# Designing a minibinder against a peptidase C39-like protein

The target is a peptidase C39-like domain-containing protein from Caudoviricetes.

Target sequence: MIPQTQPTSNSCISACLAMLAGVPTEDAVQQFHDALWVEGKPIRWCLEELGIQYRSVFYEGHTCYGGKVYLAKVASLNTRGGLHQVIIDCRGEQTVVLDPAQGFEDKFYYAWEPTKGDDEWAVPLESWLIEYEVVPHD

Starting binder: HLSKPLVITFKGKTMNIYSEVVYGLSDEVLYLLLEARRYHKRGNRKKVEETLDEIIELVGEENVEVRVQ

The two are predicted to dock like this:
């Protein structure tokens, strides 16, 4: 899965959808931003429009299984009291967090296990809410 | 390392902050629950208590109970 950066402070969901679908983030924003924010469409509607297979896992808490990919909500590092969207990719030997805040201005972003020599803006991901188990188009 | 799980009741629904988060709560409450879980995993009892106090201020003491089991 190719990392992509959200173009604005409120486009994290569209950027995650773009990464799952293997399309440019700008195209996902054009297609889904108003659907999500003005029309109140749920993320599952966007997944269906993209032809992405998914399972709703909202009540399964915290567990991410090997070989799976998840859309997850996290506490925003950059907006107090706000929620943020990330991808937790468990398909490899090491879990990877794809956080669309990475590269967006000088904002903090989540990584799975950042080391001391890594980017000073990287914060370890320790708490999340899984929403969807998804099958990316990559 | 905290030895007992925290249990929160919202409008009669009880949950364990280690393993459950219930949608239907406001974004601010979910934010604070996620932070409380992080502090709990780190063993930071003081920050857990401060974060739970903020939740109580947001939702009103009459609408939430916090217990250590």
């Amino acid at each position: 899965m190719i990392p992509q950066t959200q173009p604005t402070s409120n486009s994290c969901i569209s950027a995650c959808l773009a990464m799952l679908a293997g399309v440019p983030t700008e195209d996902a924003v054009q297609q889904f931003h108003d659907a999500l924010w003005v029309e109140g469409k749920p993320i599952r509607w966007c997944l269906e429009e993209l032809g992405i297979q998914y399972r709703s896992v909202f009540y399964e808490g915290h567990t991410c299984y090997g070989g799976k990919v998840y859309l997850a909500k996290v506490a925003s590092l950059n907006t107090r009291g706000g929620l943020h969207q990330v991808i937790i990719d468990c398909r490899g030997e090491q879990t990877v967090v794809l956080d669309p805040a990475q590269g967006f201005e000088d904002k903090f972003y989540y990584a799975w296990e950042p080391t001391k020599g890594d980017d000073e803006w990287a914060v370890p991901l320790e708490s999340w809410l899984i929403e969807y188990e998804v099958v990316p188009h990559d | 390392h905290l030895s007992k799980p925290l249990v929160i009741t919202f409008k009669g629904k009880t949950m364990n902050i280690y393993s459950e988060v219930v949608y239907g709560l406001s974004d601010e409450v979910l934010y604070l629950l996620l932070e409380a879980r992080r502090y709990h995993k780190r063993g930071n009892r003081k920050k857990v208590e401060e974060t739970l106090d903020e939740i109580i201020e947001l939702v009103g003491e009459e609408n939430v109970e916090v217990r250590v089991q």

All structures and changes in binding described here come from computation, and none has been checked by experiment.

## 1. Tyr31→Arg

Problem: In the starting binder, which serves as the reference, helix residue Tyr31 rests against target Ala75, Arg80 and Gly81. What does Tyr31→Arg do?

Solution: Predicted affinity decreases sharply, and no reliable binding arrangement emerges. Arginine probably cannot replace the ring's packing, and its charge may be unwelcome beside target Arg80.

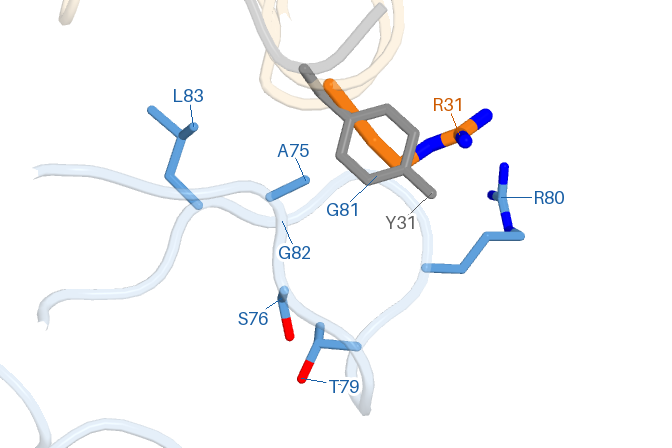
Tyr31→Arg, with the old side chain gray, the new one orange, and target residues including Ala75, Arg80 and Gly81 blue. In every panel, a dashed line is a polar contact in that particular model; the discussion ignores those that don't recur across predictions.

## 2. Asp27→Val + Glu28→Leu

Problem: On the binder's helix, Asp27 contacts target Leu83, while Glu28 grazes target Gly81. How does the more hydrophobic Asp27→Val + Glu28→Leu fare?

Solution: The pair is predicted to be highly damaging, and the binder cannot be placed with confidence. Valine's poor fit to helices or the lost charges could be responsible, but the mutations cannot be separated here.

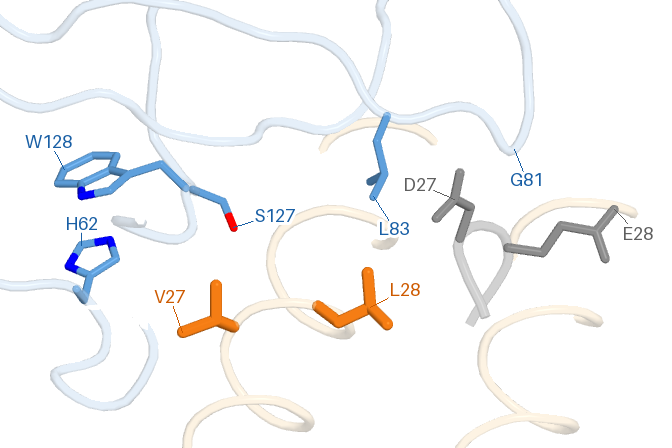
Overlay of Asp27→Val + Glu28→Leu near target Gly81 and Leu83.

## 3. Tyr31→Arg + Arg37→Met

Problem: Binder Tyr31 meets target Ala75, Arg80 and Gly81. Further along the helix, Arg37 touches target His62 and hydrogen-bonds to the target's Trp128 backbone. What follows from Tyr31→Arg + Arg37→Met?

Solution: Predicted binding is far weaker, with no dependable complex. Methionine's side chain cannot donate that hydrogen bond, but Tyr31→Arg alone could account for the loss.

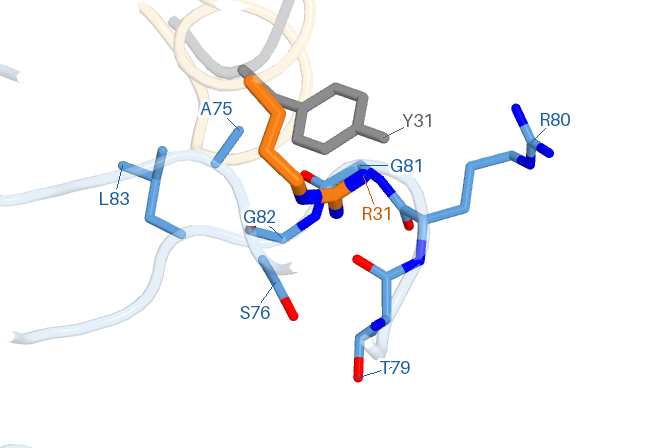
Overlay of Tyr31→Arg beside target Ala75, Arg80 and Gly81.

## 4. Asp27→Gly

Problem: Binder Asp27 leans on target Leu83. What happens when Asp27→Gly removes its side chain?

Solution: The variant is predicted to bind much more weakly, and its position on the target is uncertain. Glycine likely gives up the packing and loosens the helix through its flexibility.

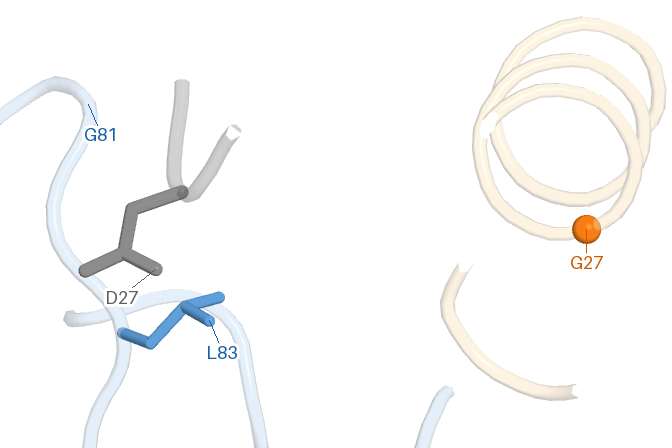
Overlay of Asp27→Gly with target Gly81 and Leu83.

## 5. Tyr31→Met + Arg42→Met

Problem: Binder Tyr31 covers target Ala75, Arg80 and Gly81, and Arg42 on the same helix forms a salt bridge with target Glu126. What is the effect of Tyr31→Met + Arg42→Met?

Solution: The combination is predicted to be strongly deleterious and yields no trustworthy pose. Methionine supplies neither a ring nor a positive charge, and either loss may matter.

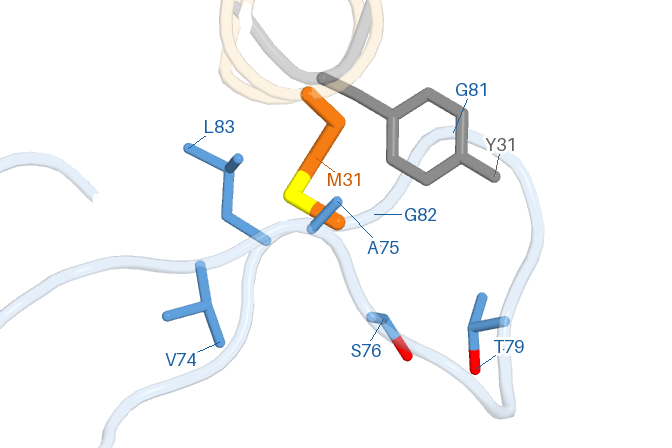
Overlay of Tyr31→Met near target Ala75, Gly81 and Leu83.

## 6. Arg38→Tyr

Problem: Arg38, on the binder's helix, lies against target Glu126. How does Arg38→Tyr compare?

Solution: Predicted affinity decreases greatly, leaving the new contacts unresolved. A rigid, neutral ring may suit this acidic loop less well than a flexible, positive side chain.

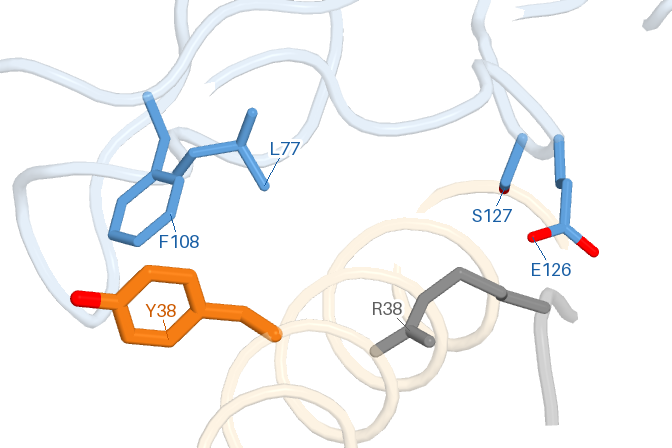
Overlay of Arg38→Tyr beside target Glu126 and Ser127.

## 7. Ser19→Val

Problem: Ser19, in the binder's second strand, only brushes target Gly61 and His62. What does Ser19→Val do?

Solution: It is predicted to be beneficial, and this variant becomes the reference. Val19 makes no lasting target contact, but binder Arg37 gains a hydrogen bond to target Ser127. The benefit may be indirect, since β-branched valine favors strands and could steady the fold.

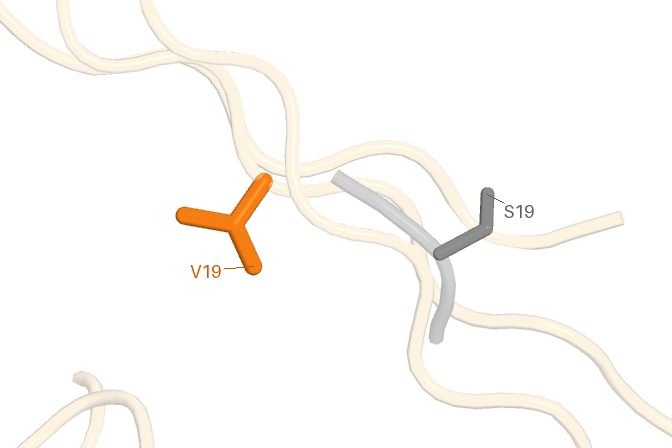
Overlay of Ser19→Val, with no target residue near enough to draw.

## 8. Arg37→Tyr

Problem: Binder Arg37 now rests on target His62 and hydrogen-bonds to it, to Ser127 and to the Trp128 backbone. What comes of Arg37→Tyr?

Solution: Predicted binding is much weaker. Tyrosine touches target Ser127 but makes none of those hydrogen bonds. Binder Leu30 also loses target Leu129, and binder Glu35 loses target Ala75. The ring probably shifts the helix as well as forfeiting the link to the target's backbone.

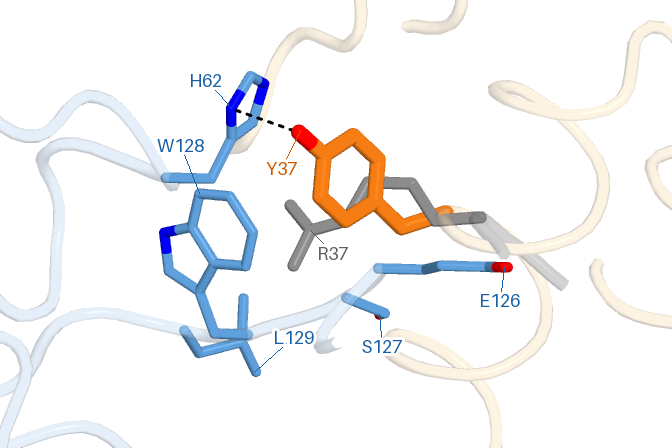
Arg37→Tyr among target His62, Ser127 and Trp128.

## 9. Glu35→Pro

Problem: Glu35, midway along the binder's helix, contacts target Ala75. How does Glu35→Pro fare?

Solution: The mutation is predicted to be severely damaging, and no convincing complex is found. Proline lacks the backbone amide hydrogen a helix needs, so it likely distorts the main binding surface.

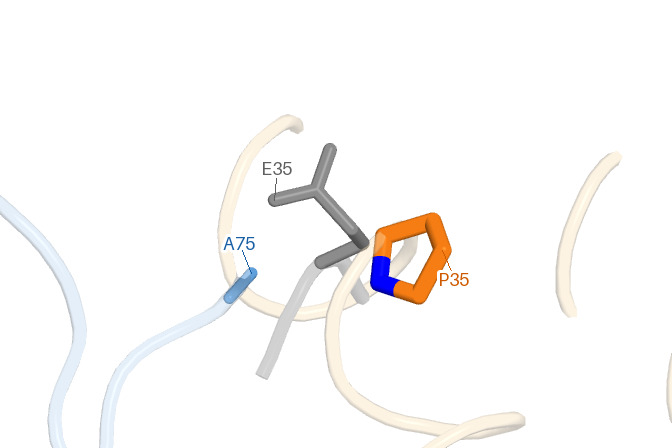
Overlay of Glu35→Pro next to target Ala75.

## 10. Thr9→Val

Problem: Thr9, in the binder's first strand, lightly touches target His62. What happens when Thr9→Val exchanges its hydroxyl for a methyl?

Solution: The change is predicted to be neutral and is not kept. Valine makes the same glancing contact, and binder Arg38 settles against target Glu126. The similar shape seems sufficient at this peripheral site.

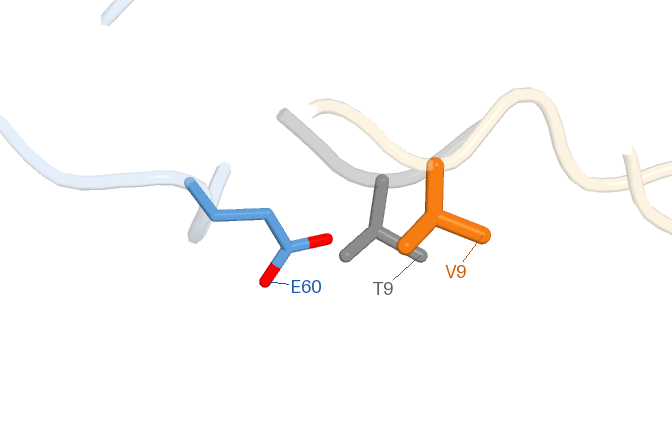
Thr9→Val with target Glu60.

## 11. Lys4→Arg + Tyr31→Ile

Problem: Binder loop residue Lys4 contacts target Tyr59, while binder Tyr31 meets target Ala75, Arg80 and Gly81. What results from Lys4→Arg + Tyr31→Ile?

Solution: This variant is predicted to bind far more weakly, with no clear placement. Short, branched isoleucine may substitute poorly for the ring, though a contribution from Lys4→Arg cannot be excluded.

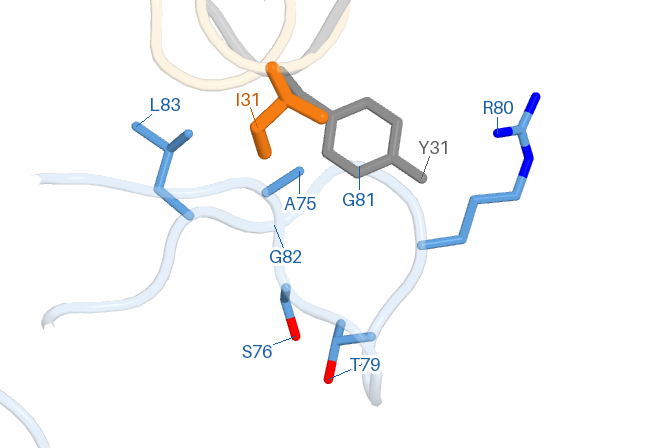
Overlay of Tyr31→Ile near target Ala75, Arg80 and Gly81.

## 12. Ile8→Val + Leu30→Tyr

Problem: Binder strand residue Ile8 touches target Leu129, and helix residue Leu30 nestles against target Leu83 and Leu129. What does Ile8→Val + Leu30→Tyr do?

Solution: Together they are predicted to be highly deleterious, and the interface cannot be modelled reliably. Tyrosine may crowd the target leucines, or valine may leave a gap; neither is tested alone.

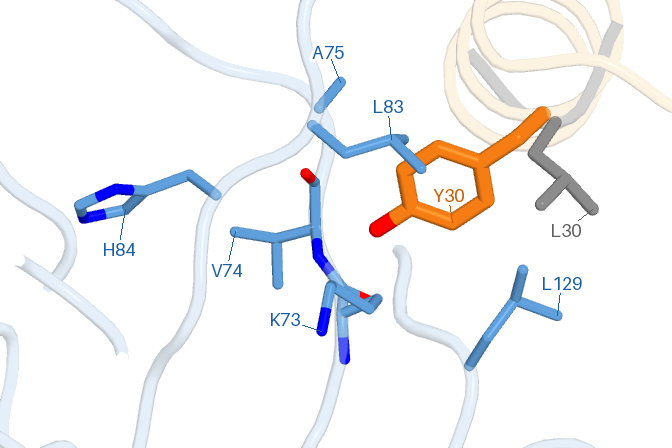
Overlay of Leu30→Tyr among target Lys73, Leu83 and Leu129.

## 13. Tyr31→Lys

Problem: Binder Tyr31 lies across target Ala75, Arg80 and Gly81. How does Tyr31→Lys compare?

Solution: Predicted affinity decreases steeply, and the pose is uncertain. Like arginine, lysine brings a flexible, charged chain to a patch that appears to prefer a broad, neutral surface.

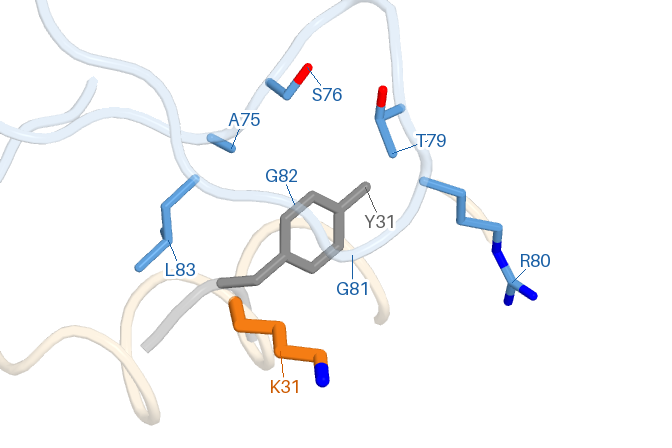
Tyr31→Lys beside target Ala75, Arg80 and Gly81.

## 14. Arg38→Trp

Problem: In the current reference, binder Arg38 only skims target Glu126 and Ser127. What follows from Arg38→Trp?

Solution: It is predicted to be very damaging, with no credible bound structure. Such light contacts do not explain so large a loss. As with tyrosine, aromatic bulk or the missing charge may be the cause.

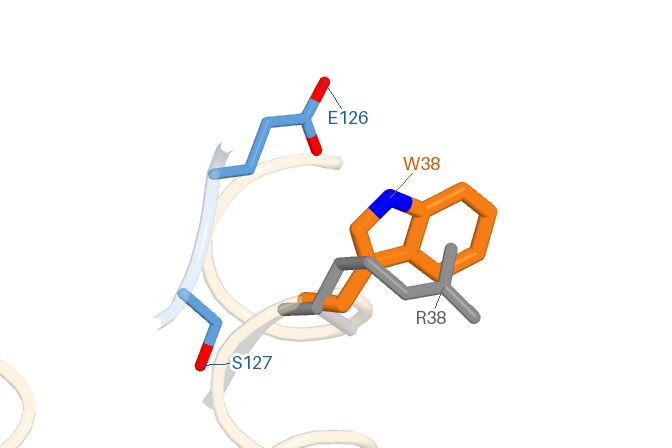
Overlay of Arg38→Trp with target Glu126 and Ser127.

## 15. Tyr31→Lys + Arg37→Glu

Problem: Binder Tyr31 contacts target Ala75, Arg80 and Gly81, and binder Arg37 hydrogen-bonds to target His62, Ser127 and Trp128. What is the effect of Tyr31→Lys + Arg37→Glu?

Solution: Predicted binding is far weaker, and the binder has no well-defined placement. Glutamate cannot donate hydrogen bonds as arginine does, but Tyr31→Lys is already so costly that glutamate's share is unknown.

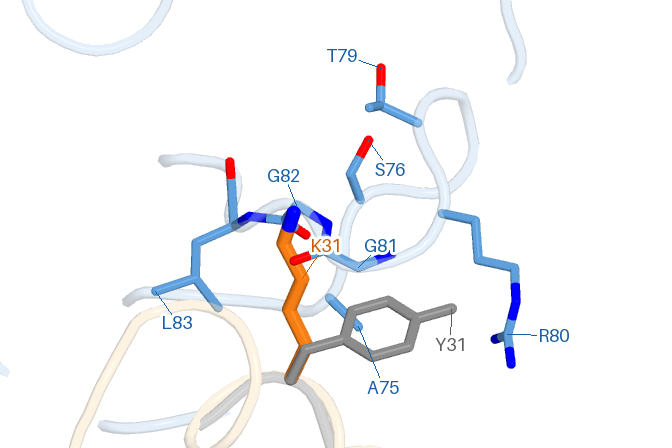
Overlay of Tyr31→Lys near target Ala75, Arg80 and Gly81.

## 16. Asn16→Asp + Arg37→Gln

Problem: Asn16, in the binder's second strand, has no consistent target contact. Binder Arg37 hydrogen-bonds to target His62, Ser127 and the Trp128 backbone. How does Asn16→Asp + Arg37→Gln fare?

Solution: Predicted affinity increases greatly, and both mutations join the reference. Asp16 still makes no steady contact. Gln37 keeps the Trp128 backbone bond, gives up the others and rests against Ser127. Binder Leu6 now reaches target His62 and binder Leu30 reaches target Phe58, while binder Glu35 leaves target Ala75.

The smaller amide may preserve the useful hydrogen bond while letting nearby leucines pack closer. Asp16 could also contribute through charge or folding, so neither mutation earns the credit alone.

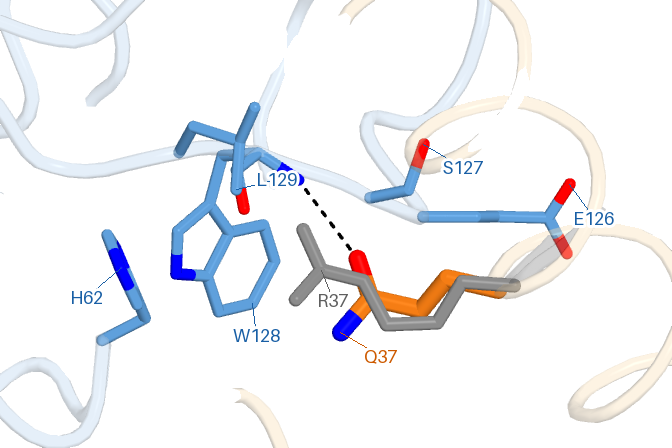
Arg37→Gln among target His62, Ser127 and Trp128.

## 17. Lys4→Arg + Tyr31→Leu

Problem: Binder Lys4 touches target Tyr59, and binder Tyr31 now sits on target Ala75 and Gly81. What does Lys4→Arg + Tyr31→Leu do?

Solution: The variant is predicted to bind more weakly. Arg4 retains the Tyr59 contact and Leu31 meets target Ala75, Gly81, Gly82 and Leu83, but binder Leu30 loses target Phe58. Leucine may replace the flat ring only partly, although Arg4's effect is not isolated.

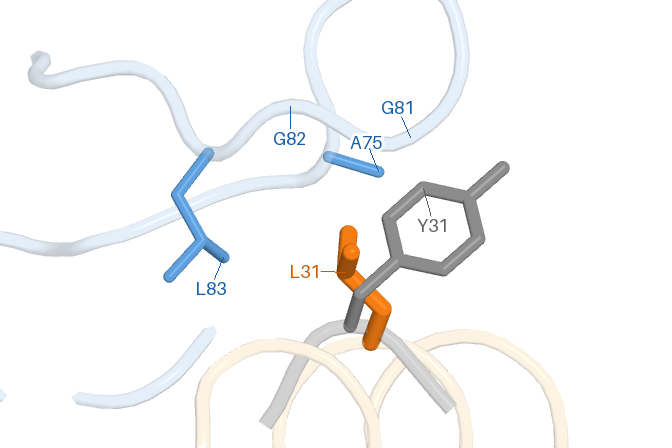
Tyr31→Leu with target Ala75, Gly81, Gly82 and Leu83.

## 18. Leu30→Glu

Problem: Binder Leu30 sits among target Phe58, Leu83 and Leu129. What comes of Leu30→Glu?

Solution: The mutation is predicted to be strongly deleterious, leaving no reliable pose. Burying a carboxylate among these nonpolar side chains probably strips away its water with little compensation.

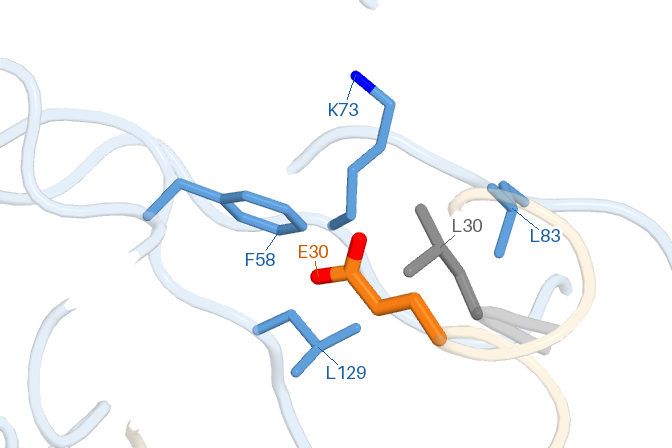
Overlay of Leu30→Glu among target Phe58, Lys73, Leu83 and Leu129.

## The resulting design and its lessons

The best design carries Asn16→Asp + Ser19→Val + Arg37→Gln. It is predicted to bind far more tightly than the starting binder, through a confidently modelled interface.

Final binder: HLSKPLVITFKGKTMDIYVEVVYGLSDEVLYLLLEAQRYHKRGNRKKVEETLDEIIELVGEENVEVRVQ

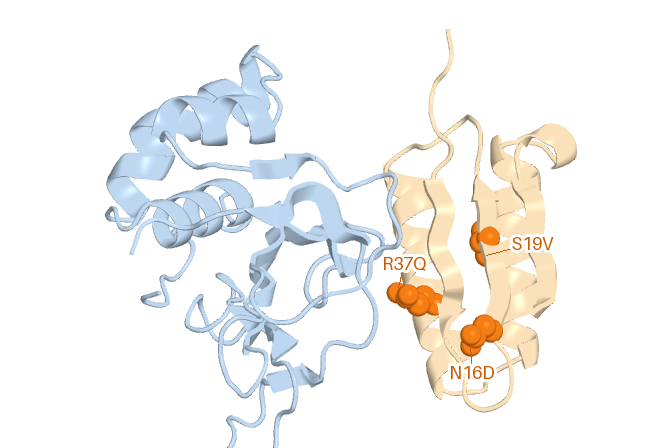
The final complex, with the target pale blue, the binder pale orange and the side chains that differ from the start as orange spheres.

The predictions favor an intact binder helix with a nonpolar center. Leu30 fits against target Phe58, Leu83 and Leu129. Leu34, never mutated, contacts target Val74, Ala75 and Ser127 through Leu129, with a backbone hydrogen bond to Ser127. Binder position 31 appears to prefer tyrosine's flat ring over target Ala75 and Gly81. Position 37 seems to need a hydrogen-bond donor for the target's Trp128 backbone, and glutamine does best when accompanied by binder Asp16.

Around this center, the favored binder keeps Asp27 against target Leu83, Lys4 against target Tyr59, and Leu6 and Ile8 against target His62. Its positive Lys41 and Arg42 meet target Glu126, while Val19 appears to help indirectly.

The predictions argue against charge at binder positions 30 and 31, aromatic bulk at 37 and 38, and helix breakers such as glycine at 27 or proline at 35.